A phenylalanine on a loop of the target, a sugar phosphate isomerase from Bacillaceae, is the landmark of this binding site. Leucines and a proline lie nearby, and the adjoining helix offers a methionine and two glutamates. The binder is a nanobody of 118 residues. All structures and binding effects here are computed rather than measured, and would need confirming by experiment.

The target sequence: MGKENGEKMKLLFASTLAWSYPVDVVMKVAKEEKFFGVEVWAEHIWNYGTAPKKIEDTKKELDLALTMHAASWDLNLCALNSGIRQQSVEEIKRSIELAIKIGADNITFHPGKMTLPSFLVSMHEELLIESLDELVRFARREGVTLSLEMMEWKTKEFVTEPNVLKRVIDPFIPHLKTTFDVAHIPLHQDIREVWAATPNVGKIHISDATQDKLHLPLGVGSIKEDALHFFLHTEELPIVIEGFDRSKELTWLKKNLDYVKQGSLV

The starting nanobody: QVQLQESGGGLVQAGGSLRLSCAGSGRTSDIFVWAWFRQAPGKEREFVSSITVAYGETVYRDSVKGRFTIARDNAANAVYLQMNSLKPEDTAVYYCAAYDDVTDTEYWGQGTQVTVSS

The predicted pose of the binder on its target:
């Protein structure tokens, strides 16, 4: 998947774009469509009960790269309740262990959400940093890379801007990478300025968005075409097309592929 | 309504100790979190420490861990901040704060000055 100049774009898609199929089948689709690989969601594997060995064997057979999106649903790494926070750390560790078994690396995970008002955001930041310390130490011992995602601007999210991201990851540089999600940046902001300010990026998530809806197929939303093309041409990082499609026809994956091919991307 | 009153500030030499107190009055039964903040001249107010009412879970700003201890006295409706091994960098006005999660209301005291001389 690259231009004739010998460069190879690392274009992947999230397994959730093919939610109606088990991950080993999704990987076959990725090979047929000439993707670099798949970002597998831990919850996708667990939902189907697909054996990690089957995924590992398929990866080797198809010669695909795998990245991972760690478990995130109902988790909170900065929860005030210590039981919920501790279990959230353990669920991320289980995602890390799963990644190792299937040969995936570069594991994206969410920072968690505030449960207290904004004047107490520093309390949540300190709790998050404690969770990150445990997770980064664990990932380093296991030889895998974690990538903390900068989240969208919503009421309970707080790790949404480069300066906040810097504060929480600073103790863990260079070992903790970050995930830059194009759709999470408000449409009115200069996304290239936000990109330039974002520390230690190890992965790009990309999808289209409107003011009301995120993670649309590329070309369907309101993100400027120049911005989408800029990020899709990033050569040194994995680029993961995101979305959630429950159809058996893979309608959204096809729309994303059409956008990439029409833009002369290979 | 909740009213908060800090006390225990003052002048102390580096390496010394102070114990701040925050007495709550009024409807304190719905307070979920007690916290200390501080503000040095020319700087923004910053979080220092907090304690939850339910299990007494404590959180500390990294720069004060091991030196400061927050504790709550449920019977007296008071929260304390024991500050040991004080540094000139700890010089600030210290504010007590409380959050009532039933009414979604934050309360603040008037502050107490802590000055640490070198």
């Amino acid at each position: 998947m690259g231009k004739e100049n010998g460069e190879k774009m690392k274009l992947l898609f999230a397994s959730t774009l093919a939610w109606s199929y088990p991950v080993d089948v999704v990987m076959k689709v990725a090979k047929e469509e000439k993707f670099f690989g798949v970002e597998v969601w831990a919850e996708h594997i667990w939902n189907y009960g697909t054996a990690p060995k089957k995924i590992e064997d398929t990866k080797k057979e198809l010669d695909l790269a795998l990245t991972m999106h760690a478990a995130s649903w109902d988790l909170n790494l900065c929860a005030l309740n210590s039981g919920i926070r501790q279990q959230s750390v353990e669920e991320i560790k289980r995602s890390i262990e799963l990644a190792i078994k299937i040969g995936a690396d570069n594991i994206t995970f969410h920072p968690g959400k505030m449960t207290l008002p904004s004047f107490l955001v520093s309390m949540h930041e300190e709790l998050l940093i404690e969770s990150l310390d445990e997770l980064v130490r664990f990932a380093r011992r296991e030889g895998v890379t974690l990538s903390l995602e900068m989240m969208e601007w919503k009421t309970k999210e707080f790790v949404t801007e480069p300066n906040v991201l810097k504060r929480v990851i600073d103790p863990f540089i260079p070992h903790l990478k970050t995930t830059f999600d194009v759709a999470h940046i408000p449409l009115h902001q200069d996304i290239r300025e936000v990109w330039a300010a974002t520390p230690n990026v190890g992965k790009i998530h990309i999808s289209d968005a409107t003011q009301d809806k995120l993670h649309l197929p590329l070309g369907v939303g309101s993100i400027k075409e120049d911005a989408l093309h800029f990020f899709l041409h990033t050569e040194e990082l994995p680029i993961v097309i995101e979305g959630f499609d429950r159809s058996k026809e893979l309608t959204w994956l096809k729309k994303n592929l059409d956008y990439v091919k029409q833009g002369s991307l290979v | 309504q909740v009213q908060l009153q800090e006390s225990g500030g003052g002048l102390v030499q580096a390496g010394g100790s102070l114990r701040l107190s925050c007495a709550g009055s009024g409807r304190t039964s719905d307070i979920f979190v007690w916290a200390w903040f501080r503000q040095a001249p020319g700087k923004e107010r910053e979080f220092v420490s907090s304690i939850t009412v339910a299990y007494g879970e404590t959180v500390y700003r990294d720069s004060v861990k091991g030196r400061f201890t927050i504790a709550r006295d449920n019977a007296a409706n008071a929260v304390y901040l024991q500050m040991n091994s004080l540094k000139p960098e700890d010089t600030a006005v210290y504010y007590c704060a409380a959050y009532d999660d039933v009414t979604d209301t934050e309360y603040w005291g008037q502050g107490t000055q802590v000055t640490v001389s070198s």

Residues are numbered sequentially along each chain, not by an antibody scheme. That phenylalanine is the target's F119, and the nanobody meets it with F37, Y99, E106 and W108. The nanobody's F47, S50 and V59 lie against the target's M123, while its E57 and K65 form salt bridges with the target's R85 and E130. Each step mutates the baseline, the best design so far.

## Step 1: D30->N + Y99->W

The nanobody's D30, in CDR1, has no steady contact, while Y99, in CDR3, rests on the target's L116, P117 and F119. Is D30->N + Y99->W predicted to reduce binding? No, binding holds, and the baseline stays. N30 makes no lasting contact either, and W99 covers the same three residues. The nanobody's F47 gains the target's E126, while its V33 loses L116.

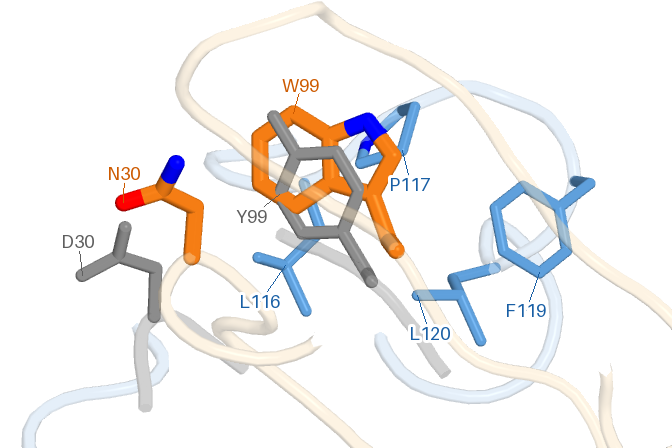
Y99->W and D30->N with the target's L116, P117, F119 and L120, showing old side chains in gray, new ones in orange and target residues in blue. Throughout, dashed lines are the polar contacts of just the one model drawn; only those that persist from model to model count as bonds in the text.

## Step 2: Y99->W

Now only Y99, on the target's L116, P117 and F119, changes. Would Y99->W be expected to bind better or worse than the baseline? Neither; about the same, so it is not kept. Tryptophan keeps those partners, and the nanobody's F47 again reaches E126. Either aromatic ring seems to suit this hydrophobic loop.

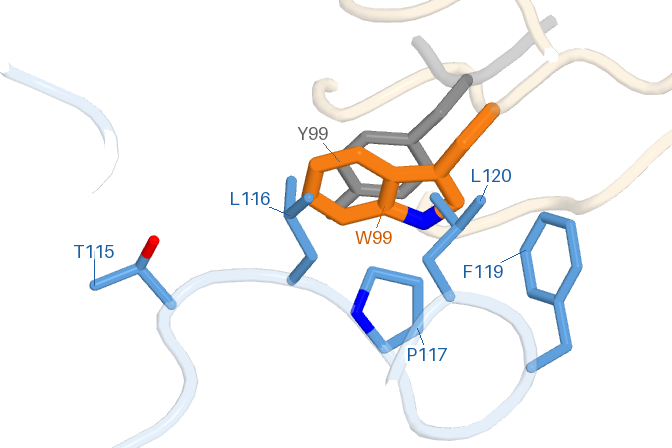
Y99->W beside the target's L116, P117, F119 and L120.

## Step 3: E57->S + E106->D

The nanobody's E57, in CDR2, pairs with the target's R85, and E106, in CDR3, lies against F119. Is predicted binding better after E57->S + E106->D, or not? It is far worse, and the baseline stands. The variant has no reliable placement on the target. Serine cannot form a salt bridge and aspartate has a shorter reach, but either change could be responsible.

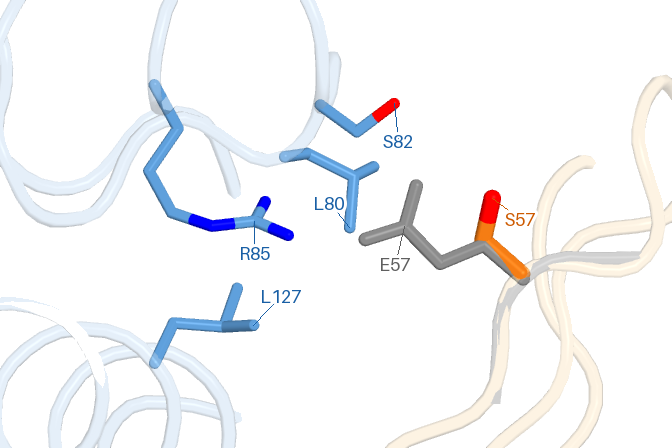
E57->S laid onto the earlier design's pose, near the target's L80, S82 and R85.

## Step 4: F32->R + D104->T

In CDR1, F32 touches the target's L80 and L116; in CDR3, D104 has no regular partner. What is the expected affinity change for F32->R + D104->T? None to speak of, and neither is kept. Both new residues lack steady contacts, while the nanobody's E57 gains a hydrogen bond to the target's S82. F32's packing may be dispensable, or its loss may be offset.

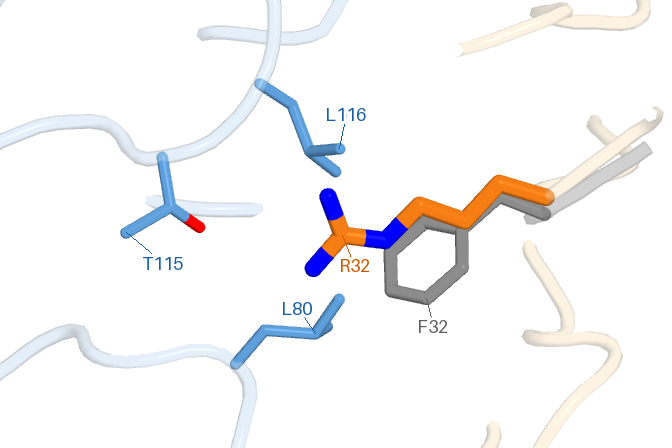
F32->R near the target's L80, T115 and L116.

## Step 5: T52->I + T105->S

T52, in CDR2, just grazes the target's M123, and T105, in CDR3, makes no steady contact. Does T52->I + T105->S reduce predicted binding? No, it increases it, and this becomes the baseline. I52 settles against the target's L80 and M123, while S105 stays out of contact. The nanobody's F47 also gains E126, and Y99 gains L120. A larger nonpolar side chain between leucine and methionine is the likely benefit, though the pair is not tested separately.

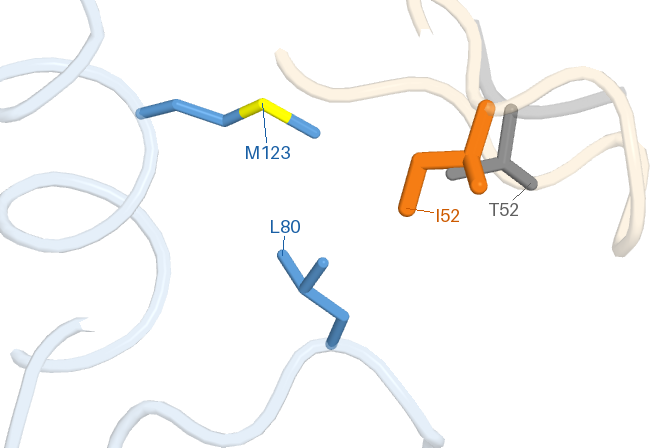
T52->I beside the target's L80 and M123.

## Step 6: V59->Y + Y99->F

V59, in CDR2, meets M123, E126 and L127 on the target's helix, and Y99 now covers L116, P117, F119 and L120. Should V59->Y + Y99->F bind better or worse than the baseline? Far worse, by prediction, so both are dropped. Y59 loses E126 and F99 loses L120. The nanobody's F47 leaves E126, its E57 parts from R85, and its D62 comes near the like-charged E126. Tyrosine's bulk may shift the fit along the helix, though the missing hydroxyl at 99 could also matter.

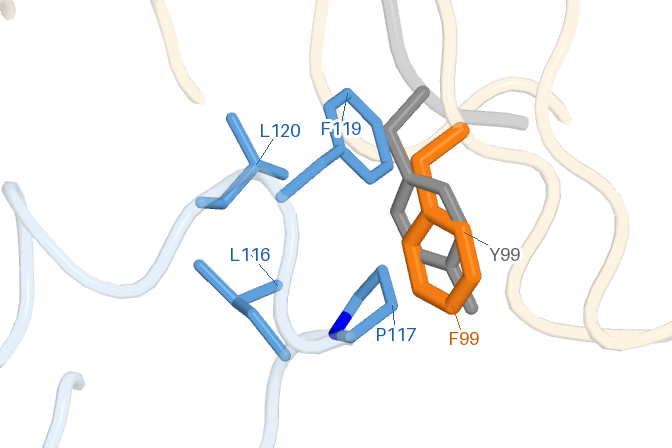
Y99->F beside the target's L116, P117, F119 and L120.

## Step 7: D101->P

D101, in CDR3, has no steady contact with the target. Is modelled binding better after D101->P, or not? Better, yes, and the mutation joins the baseline. P101 has no partner either, and the only new contact is a hydrogen bond from the nanobody's E57 to the target's S82. Contacts explain little here. Proline may stiffen CDR3 in a useful shape, or removing the charge may help.

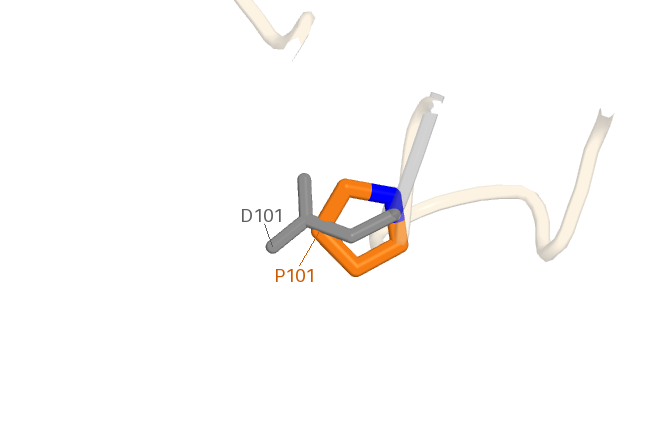
D101->P, with no target residue close enough to be drawn.

## Step 8: S50->M + E106->M

S50, in CDR2, sits against the target's M123, and E106 against F119. What affinity change is expected for S50->M + E106->M? A large decrease, so the baseline remains. No dependable pose emerges. Methionine may be too long for the space beside M123, but the loss of glutamate at 106 could equally be the cause.

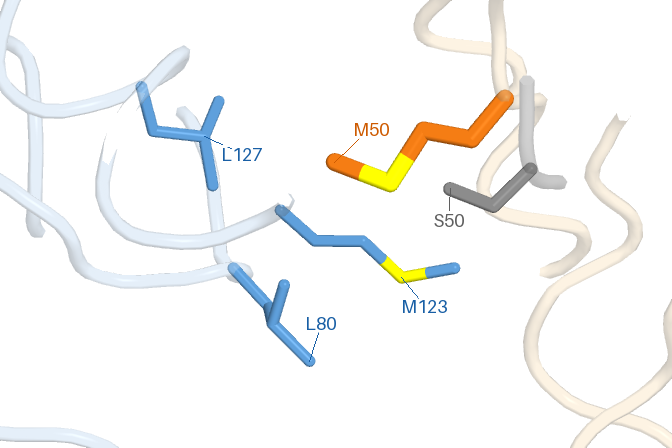
S50->M near the target's L80, M123 and L127.

## Step 9: E57->I + E106->F

E57 now touches and hydrogen-bonds to the target's S82 as well as pairing with R85, and E106 still meets F119. Is E57->I + E106->F predicted to reduce binding? Yes, sharply, and it is set aside. The variant's position on the target is again uncertain. Both mutations trade a charge for a hydrophobic group, which may suit these spots poorly, but their effects cannot be separated.

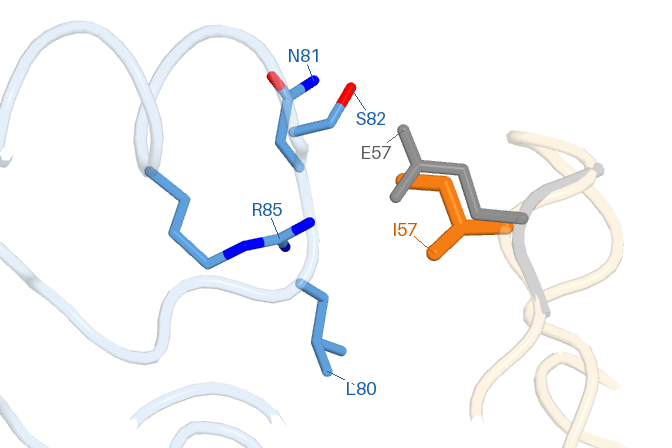
E57->I laid onto the earlier design's pose, near the target's L80, N81, S82 and R85.

## Step 10: E57->Y + S105->E

E57 holds the target's S82 and R85, while S105 has no steady partner. Would E57->Y + S105->E be expected to bind better or worse than the baseline? Much worse, so nothing carries forward. Y57 lies on the target's M123 instead, and E105 finds no partner. The nanobody's F32 loses L80 and L116 and its F47 loses M123, though K65 gains a salt bridge to E126. The large ring may be displacing neighboring packing.

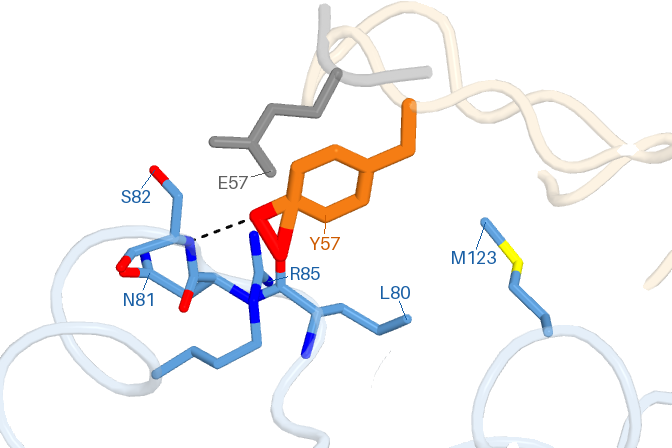
E57->Y among the target's L80, S82, R85 and M123.

## Step 11: S50->G + E57->T

S50 rests on the target's M123, and E57 engages S82 and R85. Is predicted binding better after S50->G + E57->T, or not? Better, yes, and both enter the baseline. G50 only brushes M123, and T57 only brushes L80, so the salt bridge to R85 is not essential here. Contacts alone do not explain the gain; smaller side chains may let the surrounding residues seat more comfortably.

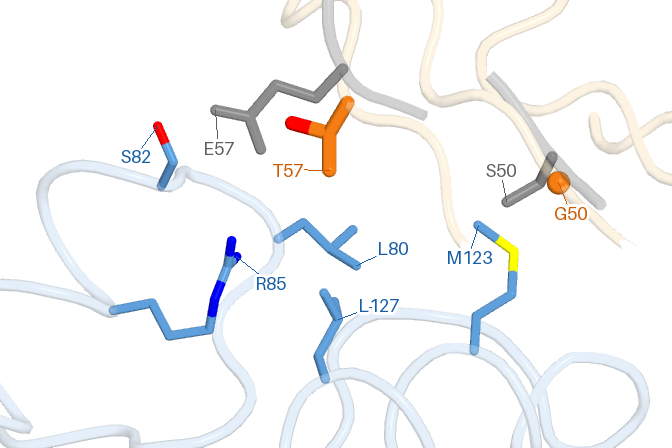
E57->T and S50->G near the target's L80, S82, R85, M123 and L127.

## Step 12: G50->S + E106->Q

G50 is in slight contact with the target's M123, and E106 lies on F119. What is the expected affinity change for G50->S + E106->Q? A decrease, and the baseline is retained. S50 presses on M123 again and Q106 keeps F119, but the nanobody's V33 loses L116 and M123, and Y99 loses L120. Serine may hold the target slightly farther off, or the charge at 106 may matter.

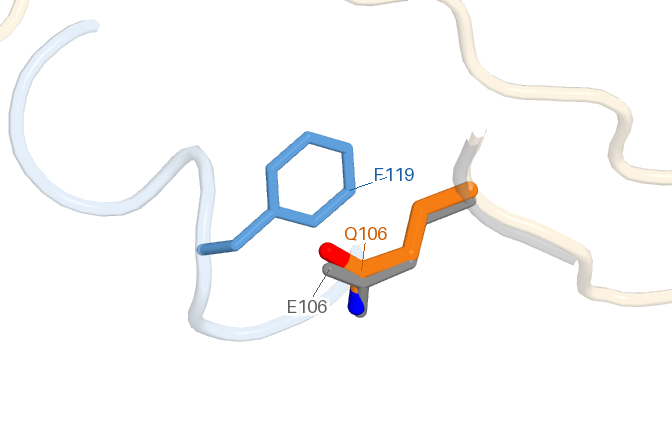
E106->Q beside the target's F119.

## Step 13: V33->T + V59->G

V33, in CDR1, touches the target's L116, L120 and M123, while V59 touches M123, E126 and L127. Does V33->T + V59->G reduce modelled binding? Yes, greatly, and both valines stay. T33 keeps only L120, and G59 scarcely reaches M123. The nanobody's F32 loses L80 and L116, and Y99 loses L116. Its T57 gains L127 and a hydrogen bond to L80's backbone, apparently too little to replace the lost hydrophobic packing.

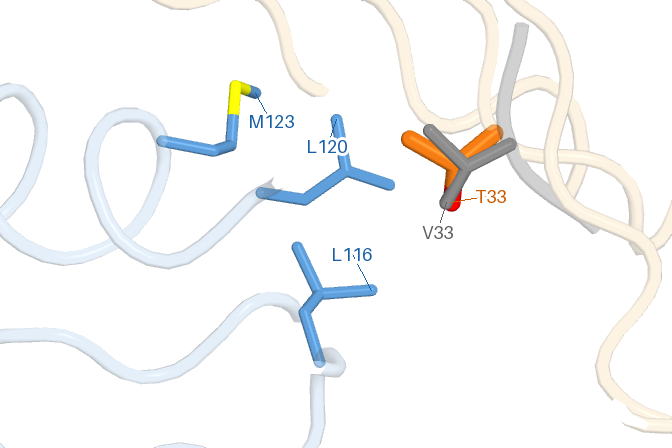
V33->T beside the target's L116, L120 and M123.

## Step 14: Y99->L

Y99 spans the target's L116, P117, F119 and L120. Would Y99->L bind better or worse than the baseline? Far worse, the prediction says, so tyrosine stays. L99 trades P117 for S118. The nanobody's F32 and V33 lose L116 and its F37 loses L120, although F47 gains E126, A97 gains F119 and E106 hydrogen-bonds to F119's backbone. This lone mutation suggests that hydrophobicity is not enough, and that a broad ring helps position the target's loop.

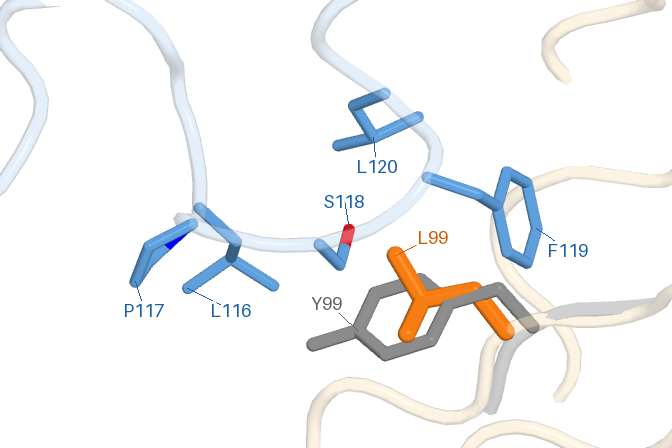
Y99->L beside the target's L116, P117, S118, F119 and L120.

## Step 15: V33->F + Y99->W

V33 and Y99 share the target's L116 and L120, with V33 also on M123 and Y99 on P117 and F119. Is predicted binding better after V33->F + Y99->W, or not? It is much worse, and the baseline is unchanged. F33 keeps only L116, W99 lacks L120, and the nanobody's F32 loses L80 and L116. Tryptophan was tolerated in the starting design, so crowding by F33, alone or with W99, is the likelier cause.

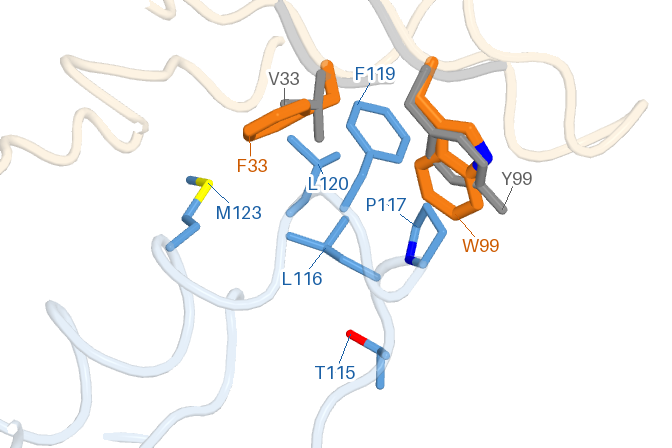
Y99->W and V33->F beside the target's L116, P117, F119, L120 and M123.

## What the target asks of a binder

The best design comes from step 11 and carries S50->G + T52->I + E57->T + D101->P + T105->S. It is predicted to bind far better than the start, with moderate confidence in the modelled interface.

Its sequence: QVQLQESGGGLVQAGGSLRLSCAGSGRTSDIFVWAWFRQAPGKEREFVSGIIVAYGTTVYRDSVKGRFTIARDNAANAVYLQMNSLKPEDTAVYYCAAYDPVTDSEYWGQGTQVTVSS

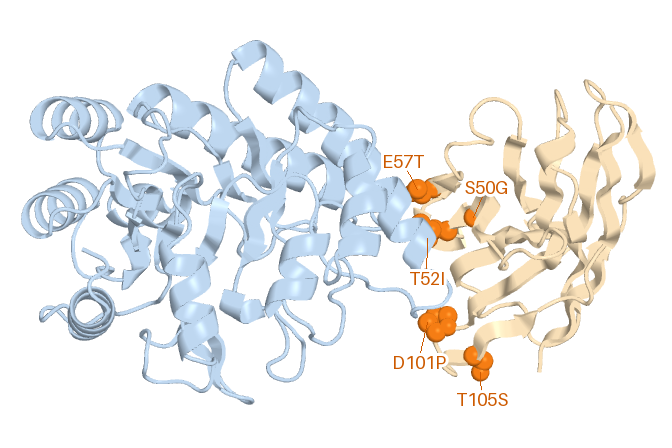
The whole final complex, with the target in pale blue, the nanobody in pale orange and side chains that differ from the start as orange spheres.

The predictions favor closely fitted hydrophobic cover for the target's L116, P117, F119 and L120. That means a broad aromatic ring at nanobody position 99, with tyrosine the safest choice, and a compact valine at 33, supported by the framework's F37 and W108, which are never varied.

Around the target's M123, they favor isoleucine at nanobody position 52, reaching across to L80, and valine at 59, alongside F47. Small residues at 50 and 57 do well together, and proline helps at 101 without steady contact. At the edges, the nanobody's Y55 meets L80 and N81, and its K65 pairs with E130, both untested.

The predictions argue against leucine at 99 and, less directly, against bulky residues at 33, 50, 57 and 59 or trimming the valines' nonpolar surface. They also favor keeping E106 against F119, since every variant replacing it fares worse, though always alongside another mutation.